Client: My target is an XRE-family helix-turn-helix transcriptional regulator from Caulobacteraceae, possibly just one domain of it.

Target sequence: MGKTIYTGAQSVVAQCLIEARRKSGLTQVQVAALIDRPQSVISMIETGQRQVTVLEFVALMRAMGRDAAEAFATVADKIPENLEV

Starting nanobody: QVQLQESGGGLVQAGGSLRLSCAASGSISNIRGMGWYRQAPGKQREFVAISLEGEEFYAGSVKGRFTISRDNAKNTVYLQMNSLEPEDTAVYYCNVHMGLLHYWGQGTQVTVSA

The two are predicted to dock like this:
Amino acid sequence: MGKTIYTGAQSVVAQCLIEARRKSGLTQVQVAALIDRPQSVISMIETGQRQVTVLEFVALMRAMGRDAAEAFATVADKIPENLEV
Amino acid sequence: QVQLQESGGGLVQAGGSLRLSCAASGSISNIRGMGWYRQAPGKQREFVAISLEGEEFYAGSVKGRFTISRDNAKNTVYLQMNSLEPEDTAVYYCNVHMGLLHYWGQGTQVTVSA
């Protein structure tokens, strides 16, 4: 298994997570502690080296004080219409 | 079945102090963390401070001015807010972490006038 290939749609998810973290005033270390994961997991998700699961997305957004359903809606609005998965 | 009781908000002049408290009751098990987030009008909710597994984390904007503490016997978290600035005006929400479960208070308004 090679590295996760960074795609346009994947970059939207990563950027939404980075923006949410920055606006919340949290470092990667602090977010990692809040969800009980290594800091490297946060770093790899943010740089596109690792995909985020649905449950991880929920946990991350809750750590940042966000409503997860609203966060998903924001991500979905920014993903290109011609999405292939 | 967890109930959060927040208190201590109000109106204060810049440079003043307030102390927020939040008591958790009900079906309490192992609490990992208790903390505070805040939301100003038109902005996203942001992290303020948390007491998490024996460590205290603060947002950079409040470090040195705010102090978080816990009374584990009473399942209560406190936020001492000193040197308040108008930018600290927000609804402050208590947050309790029990594993992946998050419990939120209804919020208490803090207003800092110039």
């Amino acid at each position: 298994m090679g590295k996760t290939i960074y795609t346009g749609a994947q970059s939207v998810v990563a950027q939404c997570l980075i923006e949410a973290r920055r606006k919340s005033g949290l470092t990667q270390v602090q977010v990692a502690a809040l969800i009980d994961r290594p800091q490297s997991v946060i770093s790899m998700i943010e740089t596109g080296q690792r995909q985020v699961t649905v449950l991880e997305f929920v946990a991350l957004m809750r750590a940042m004080g966000r409503d997860a359903a609203e966060a998903f809606a924001t991500v979905a609005d920014k993903i290109p219409e011609n999405l292939e998965v | 079945q967890v109930q959060l009781q927040e208190s201590g908000g109000g109106l204060v002049q810049a440079g003043g102090s307030l102390r927020l408290s939040c008591a958790a009751s009900g079906s309490i098990s192992n609490i990992r963390g208790m903390g505070w987030y805040r939301q100003a009008p038109g902005k996203q909710r942001e992290f303020v401070a948390i007491s998490l597994e024996g460590e205290e984390f603060y947002a950079g904007s409040v470090k040195g001015r705010f102090t978080i503490s816990r009374d584990n016997a009473k399942n209560t978290v406190y936020l001492q807010m000193n040197s308040l600035e108008p930018e600290d005006t927000a609804v402050y929400y208590c947050n309790v972490h029990m594993g992946l479960l998050h419990y939120w208070g209804q919020g208490t308004q803090v207003t800092v006038s110039a």

How does the nanobody sit?

Consultant: Every structure and binding effect here is computed, and only experiments could confirm them. Numbering runs sequentially along each chain.

The binder's CDR2 residues Ile50, Leu52 and Phe57 cover a target helix bearing Gln30, Ala33 and Leu34, while Arg32 in CDR1 hydrogen-bonds to that helix's backbone. Framework residues Tyr37, Gln44 and Arg45 meet the target from Ala63 to Arg66, and Phe47 rests on target Leu26. In CDR3, His102 lies against target Arg62. Each mutant is compared with the baseline, the best design so far.

Client: What about tyrosine in place of binder Phe57, which contacts target Gln30 and Ala33?

Consultant: That is predicted to be neutral, so the baseline stays. Tyrosine touches the same residues, suggesting that its hydroxyl adds little.

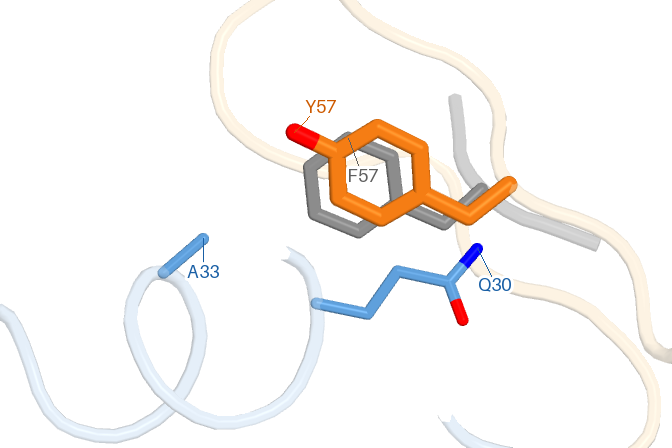
Tyrosine (orange) in place of binder Phe57 (gray), with target Gln30 and Ala33 (blue). Each close-up shows one of several predicted models, with close polar atoms joined by dashes; the discussion ignores those that don't recur across predictions.

Client: And isoleucine in place of binder Leu52, which rests on target Ala33 and Leu34?

Consultant: Predicted affinity is lower, and leucine stays. The mutant cannot be placed reliably, so contacts offer no explanation.

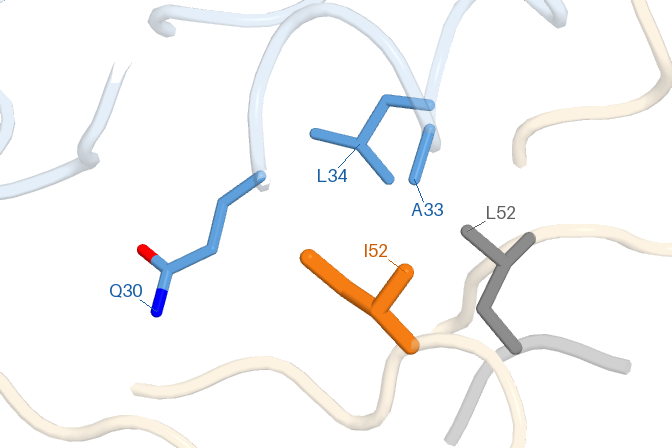
Isoleucine in place of binder Leu52, with target Gln30, Ala33 and Leu34.

Client: Binder Arg32 hydrogen-bonds to the backbone of target Ala33 and Leu34. What does glutamate do in its place?

Consultant: It is computed to be unfavorable and is dropped. No dependable binding arrangement emerges. Glutamate's carboxylate cannot donate hydrogen bonds to backbone carbonyls, and nearby target Asp36 may repel it.

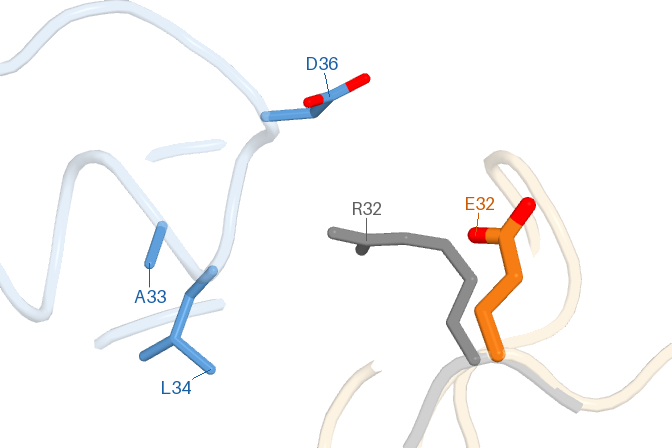
Glutamate in place of binder Arg32, with target Ala33, Leu34 and Asp36.

Client: Suppose the binder has glycine in place of Asn30, leucine in place of Phe57 and isoleucine in place of Leu100. Only Phe57 has steady contacts, with target Gln30 and Ala33.

Consultant: Predicted affinity rises sharply, and this mutant becomes the baseline. Ile100 in CDR3 meets target Val58 and makes a backbone hydrogen bond to target Arg62. Leu57 only grazes target Gln30 and Ala33, and Gly30 in CDR1 has no lasting contact.

Elsewhere, binder Gln44 reaches target Lys23, binder Tyr58's backbone bonds to target Gln30, and binder His97 bonds to target Leu34's backbone. Hydrogen bonds from binder Arg32 to target Ala33 and from binder Arg45 to target Arg66 disappear. The interface seems to resettle, but no single substitution can take the credit.

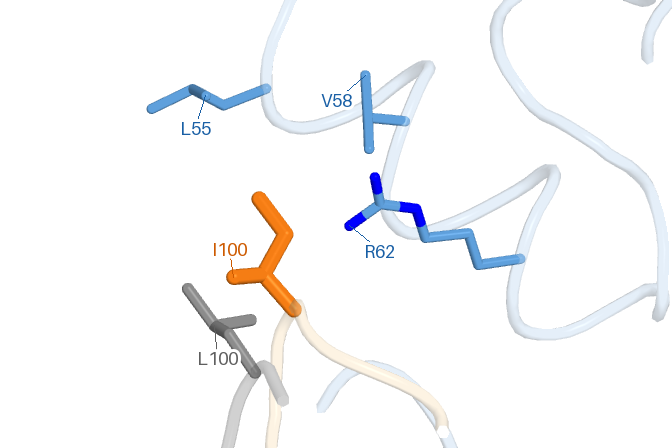
Isoleucine in place of binder Leu100, with target Leu55, Val58 and Arg62.

Client: Binder Arg32 now just brushes target Asp36. How does lysine fare in its place?

Consultant: The modelled interaction gets much weaker, so arginine remains. Lysine forms a salt bridge with target Asp36, which does not explain the loss. Positive charge alone appears insufficient; arginine's reach or its flat guanidinium group may matter.

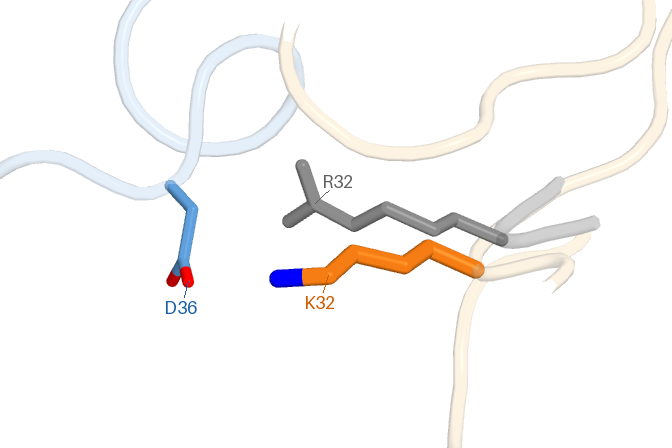
Lysine in place of binder Arg32, with target Asp36.

Client: What about glutamine in place of Leu101, a CDR3 residue in faint contact with target Arg62?

Consultant: That is predicted to be beneficial, and it joins the baseline. Glutamine touches target Arg62 just as lightly, but neighboring binder Ile100 gains contact with target Ala59. A polar side chain may suit this peripheral position and let the loop settle closer.

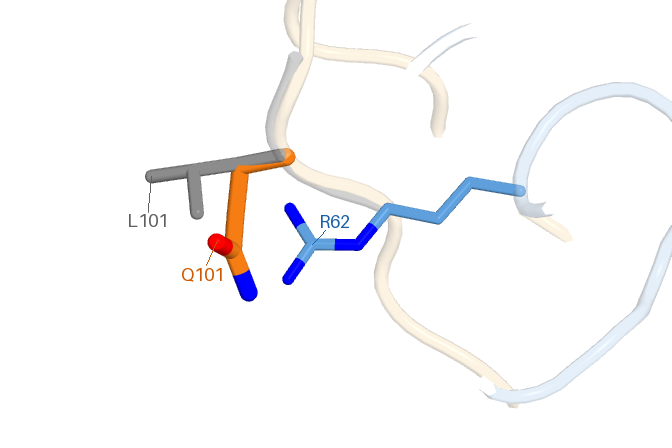
Glutamine in place of binder Leu101, with target Arg62.

Client: In this baseline, binder Leu57 lies against target Leu34. What happens with proline in its place?

Consultant: Predicted affinity falls steeply, and the baseline stands. The mutant's placement is uncertain. Proline restricts the backbone and lacks an amide hydrogen, so it may distort CDR2.

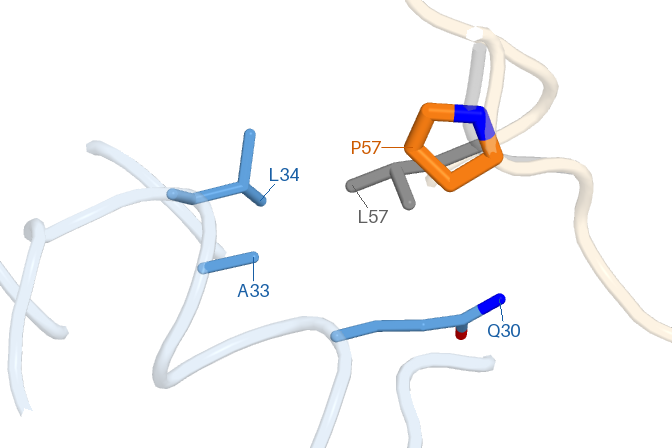
Proline in place of binder Leu57, overlaid on the baseline pose, with target Gln30, Ala33 and Leu34.

Client: And asparagine in place of binder Ile100, which contacts target Val58 and Ala59 and bonds through its backbone to target Arg62?

Consultant: It is predicted to be strongly deleterious, so isoleucine stays. Asparagine holds no steady target contact. Binder Gln44 loses target Ala20 and Lys23, and binder Leu52 loses target Leu34, although binder Arg32 and Arg45 regain hydrogen bonds seen at the start. A polar amide is probably a poor match for this nonpolar patch of helix.

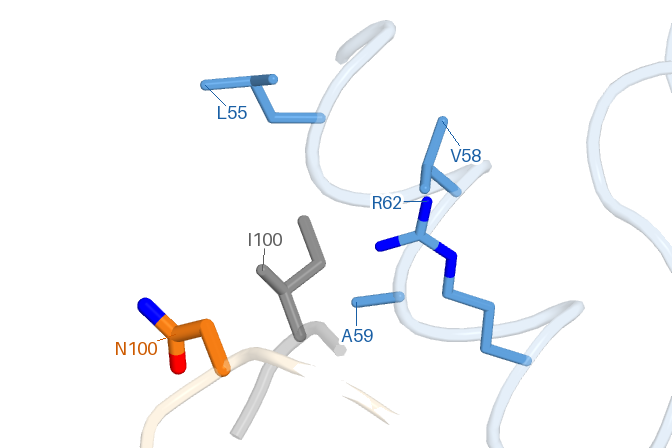
Asparagine in place of binder Ile100, with target Leu55, Val58, Ala59 and Arg62.

Client: Consider CDR2 with phenylalanine in place of Ile50, leucine in place of Glu55 and phenylalanine in place of Leu57. Ile50 and Leu57 contact target Leu34, while Glu55 skims target Ala33.

Consultant: Predicted affinity is far lower, and none is kept. There is no trustworthy pose to interpret. The added rings might crowd target Leu34, but the substitutions' effects cannot be separated.

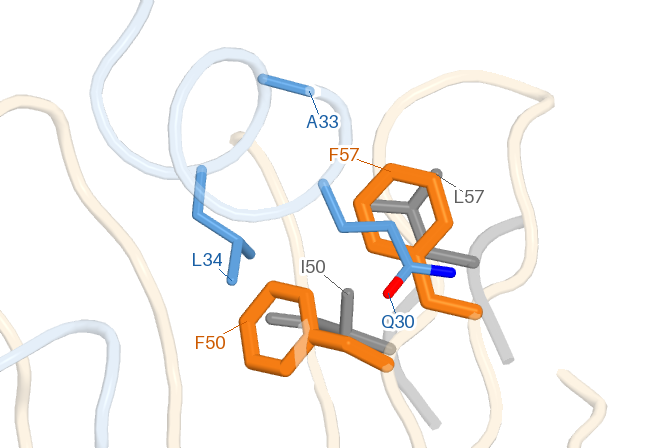
Phenylalanines in place of binder Leu57 and Ile50, with target Gln30, Ala33 and Leu34.

Client: Tyr58 in CDR2 uses its backbone to hydrogen-bond to target Gln30. What about asparagine in its place?

Consultant: That is computed to be highly unfavorable, and tyrosine is retained. The backbone bond survives, but binder Gln44 loses its hydrogen bond to target Ala20's backbone. The ring may support the binder's own shape, influencing contacts at a distance.

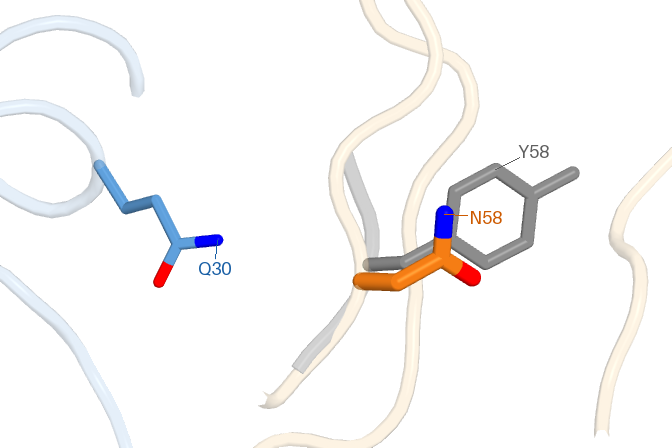
Asparagine in place of binder Tyr58, with target Gln30.

Client: What does serine do in place of binder His102, which leans on target Arg62?

Consultant: Predicted affinity falls a long way, leaving the baseline unchanged. The mutant finds no convincing position on the target. Serine is probably too small to replace the surface that the ring offers the target's arginine.

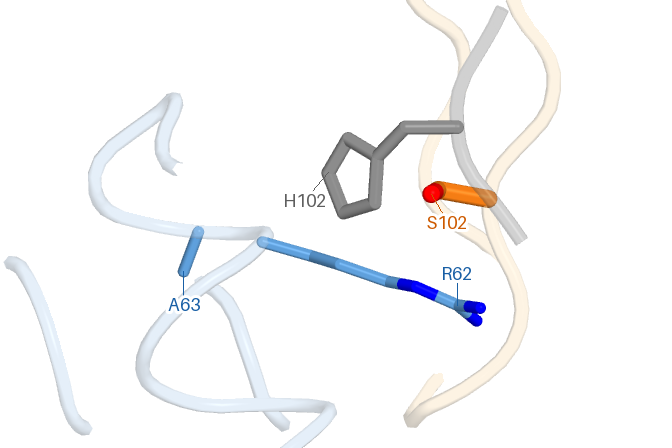
Serine in place of binder His102, with target Arg62 and Ala63.

Client: And glycine in place of Ala59 in CDR2, which lightly touches target Gly25 and Gln30?

Consultant: Predicted affinity is about the same, so alanine stays. Glycine still grazes target Gly25, while binder Glu46 loses contact with target Ser24. The methyl group seems to contribute little.

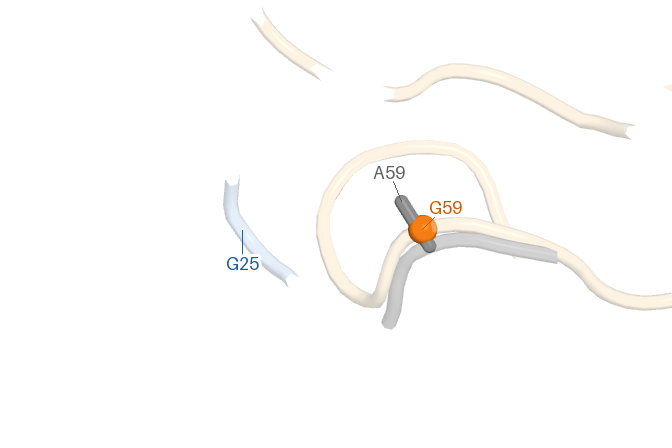
Glycine in place of binder Ala59, with target Gly25.

Client: How does isoleucine in place of binder Leu52 fare on this baseline, where the leucine contacts target Leu34?

Consultant: Here it is predicted to be neutral, and it is not adopted. Isoleucine makes only marginal contact with target Leu34. The same substitution lowers the starting design's predicted affinity, so its cost apparently depends on the surrounding interface.

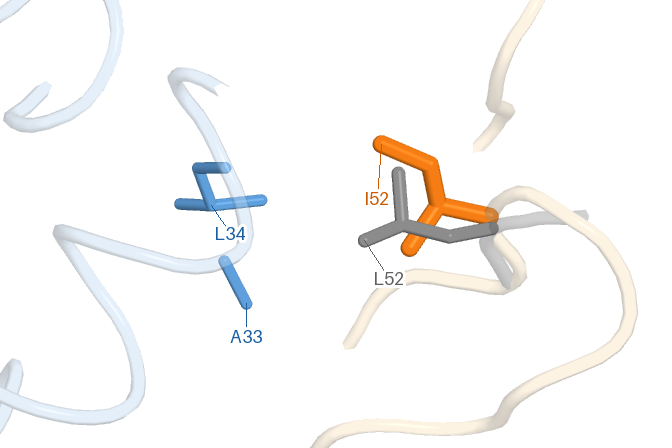
Isoleucine in place of binder Leu52, with target Ala33 and Leu34.

Client: What about threonine in place of binder Leu57, against target Leu34?

Consultant: The modelled interaction gets far weaker, and leucine remains. How the mutant would sit is unclear. Threonine is shorter, polar and branched next to the backbone, any of which could spoil a hydrophobic contact.

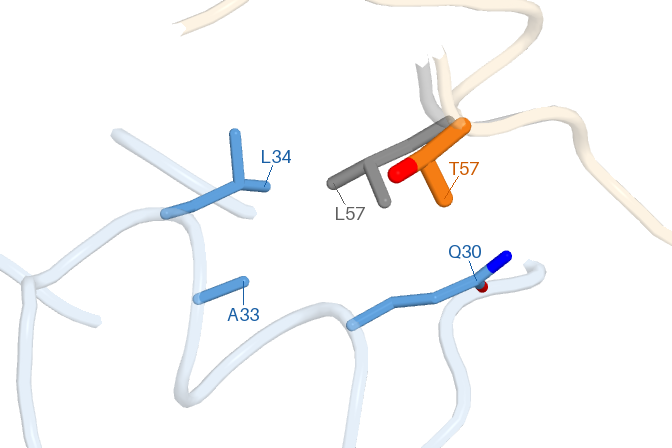
Threonine in place of binder Leu57, overlaid on the baseline pose, with target Gln30, Ala33 and Leu34.

Client: Suppose the binder has asparagine in place of Arg32, arginine in place of Leu57 and aspartate in place of His102. The originals respectively brush target Asp36, contact target Leu34 and lie against target Arg62.

Consultant: The combination is predicted to be severely deleterious and is discarded. It yields no reliable pose. Charge beside target Leu34 and loss of the histidine ring are plausible costs, though no one substitution can be blamed.

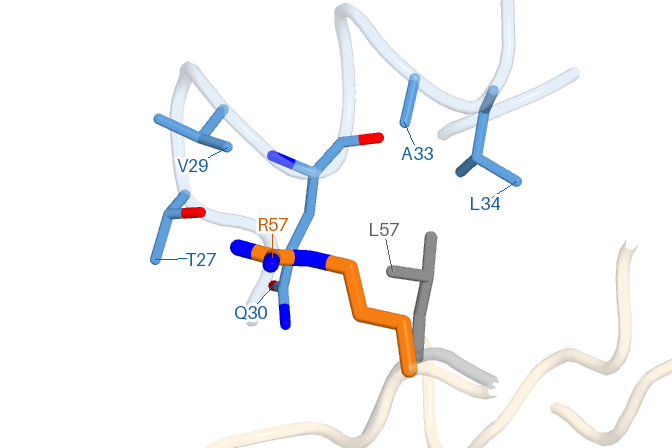
Arginine in place of binder Leu57, overlaid on the baseline pose, with target Thr27, Val29, Gln30, Ala33 and Leu34.

Client: And isoleucine in place of binder Leu57, at that contact with target Leu34?

Consultant: Predicted affinity is much lower, so the baseline holds. Isoleucine touches target Gln30 and Leu34, but binder Gln44 loses target Ala20 and Lys23, and binder Glu46 loses target Ser24. Branching next to the backbone, shared with threonine, may shift the binder enough to loosen these framework contacts.

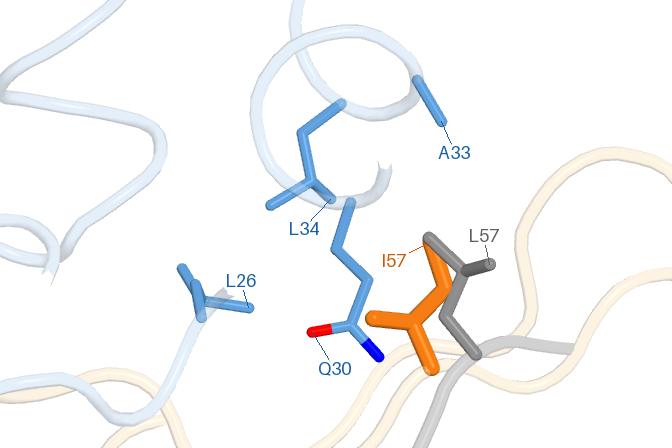
Isoleucine in place of binder Leu57, with target Leu26, Gln30, Ala33 and Leu34.

Client: What about serine in place of binder Arg32, with its glancing contact to target Asp36?

Consultant: It is computed to be very unfavorable, and arginine stays. Serine has no persistent target contact, binder His97 loses its bond to target Leu34's backbone, and binder Ile100 leaves target Val58 and Ala59. Arginine may help position CDR3, a role that lysine and glutamate might also be unable to fill.

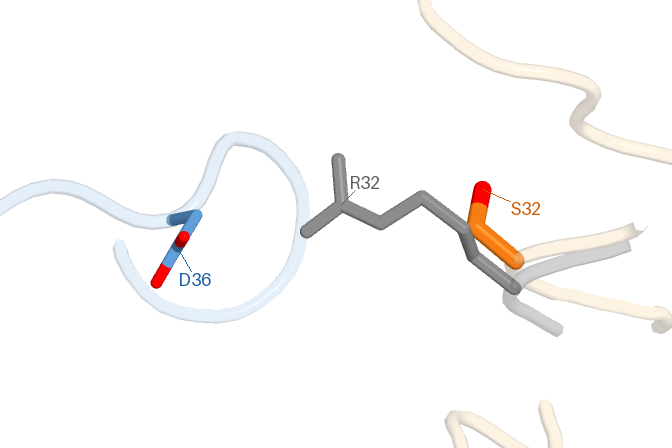
Serine in place of binder Arg32, with target Asp36.

Client: Which design comes out best overall?

Consultant: The one with glycine in place of Asn30, leucine in place of Phe57, isoleucine in place of Leu100 and glutamine in place of Leu101. Its predicted affinity is far higher than the starting design's, with moderate confidence in the modelled interface.

Its sequence: QVQLQESGGGLVQAGGSLRLSCAASGSISGIRGMGWYRQAPGKQREFVAISLEGEELYAGSVKGRFTISRDNAKNTVYLQMNSLEPEDTAVYYCNVHMGIQHYWGQGTQVTVSA

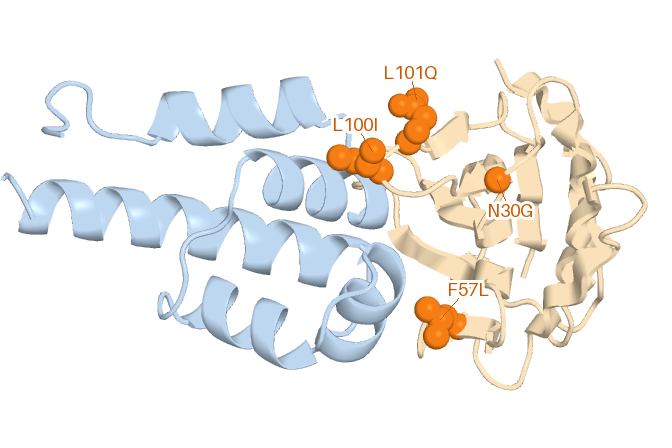
The final complex, with the target pale blue, the binder pale orange and the substituted side chains as orange spheres.

Client: What does this target want from a binder?

Consultant: The predictions favor nonpolar side chains on two helical patches: binder Ile50, Leu52 and Leu57 around target Leu34, and binder Ile100 against target Val58 and Ala59. They also favor binder His102's ring beside target Arg62, and glutamine over leucine at binder position 101. Binder Tyr58 and His97 add hydrogen bonds. Framework residues Tyr37, Gln44 through Phe47, and Trp104 cover the target around Ser24 and Gly65, though no substitution tests them directly.

They favor keeping binder Arg32 and Tyr58, whose side chains seem to matter beyond their direct contacts. In the binder, they argue against proline, threonine or isoleucine at 57, asparagine at 100 and serine at 102. Even a conservative substitution, or one that adds a salt bridge, can lower predicted affinity, so each is best judged across the whole interface.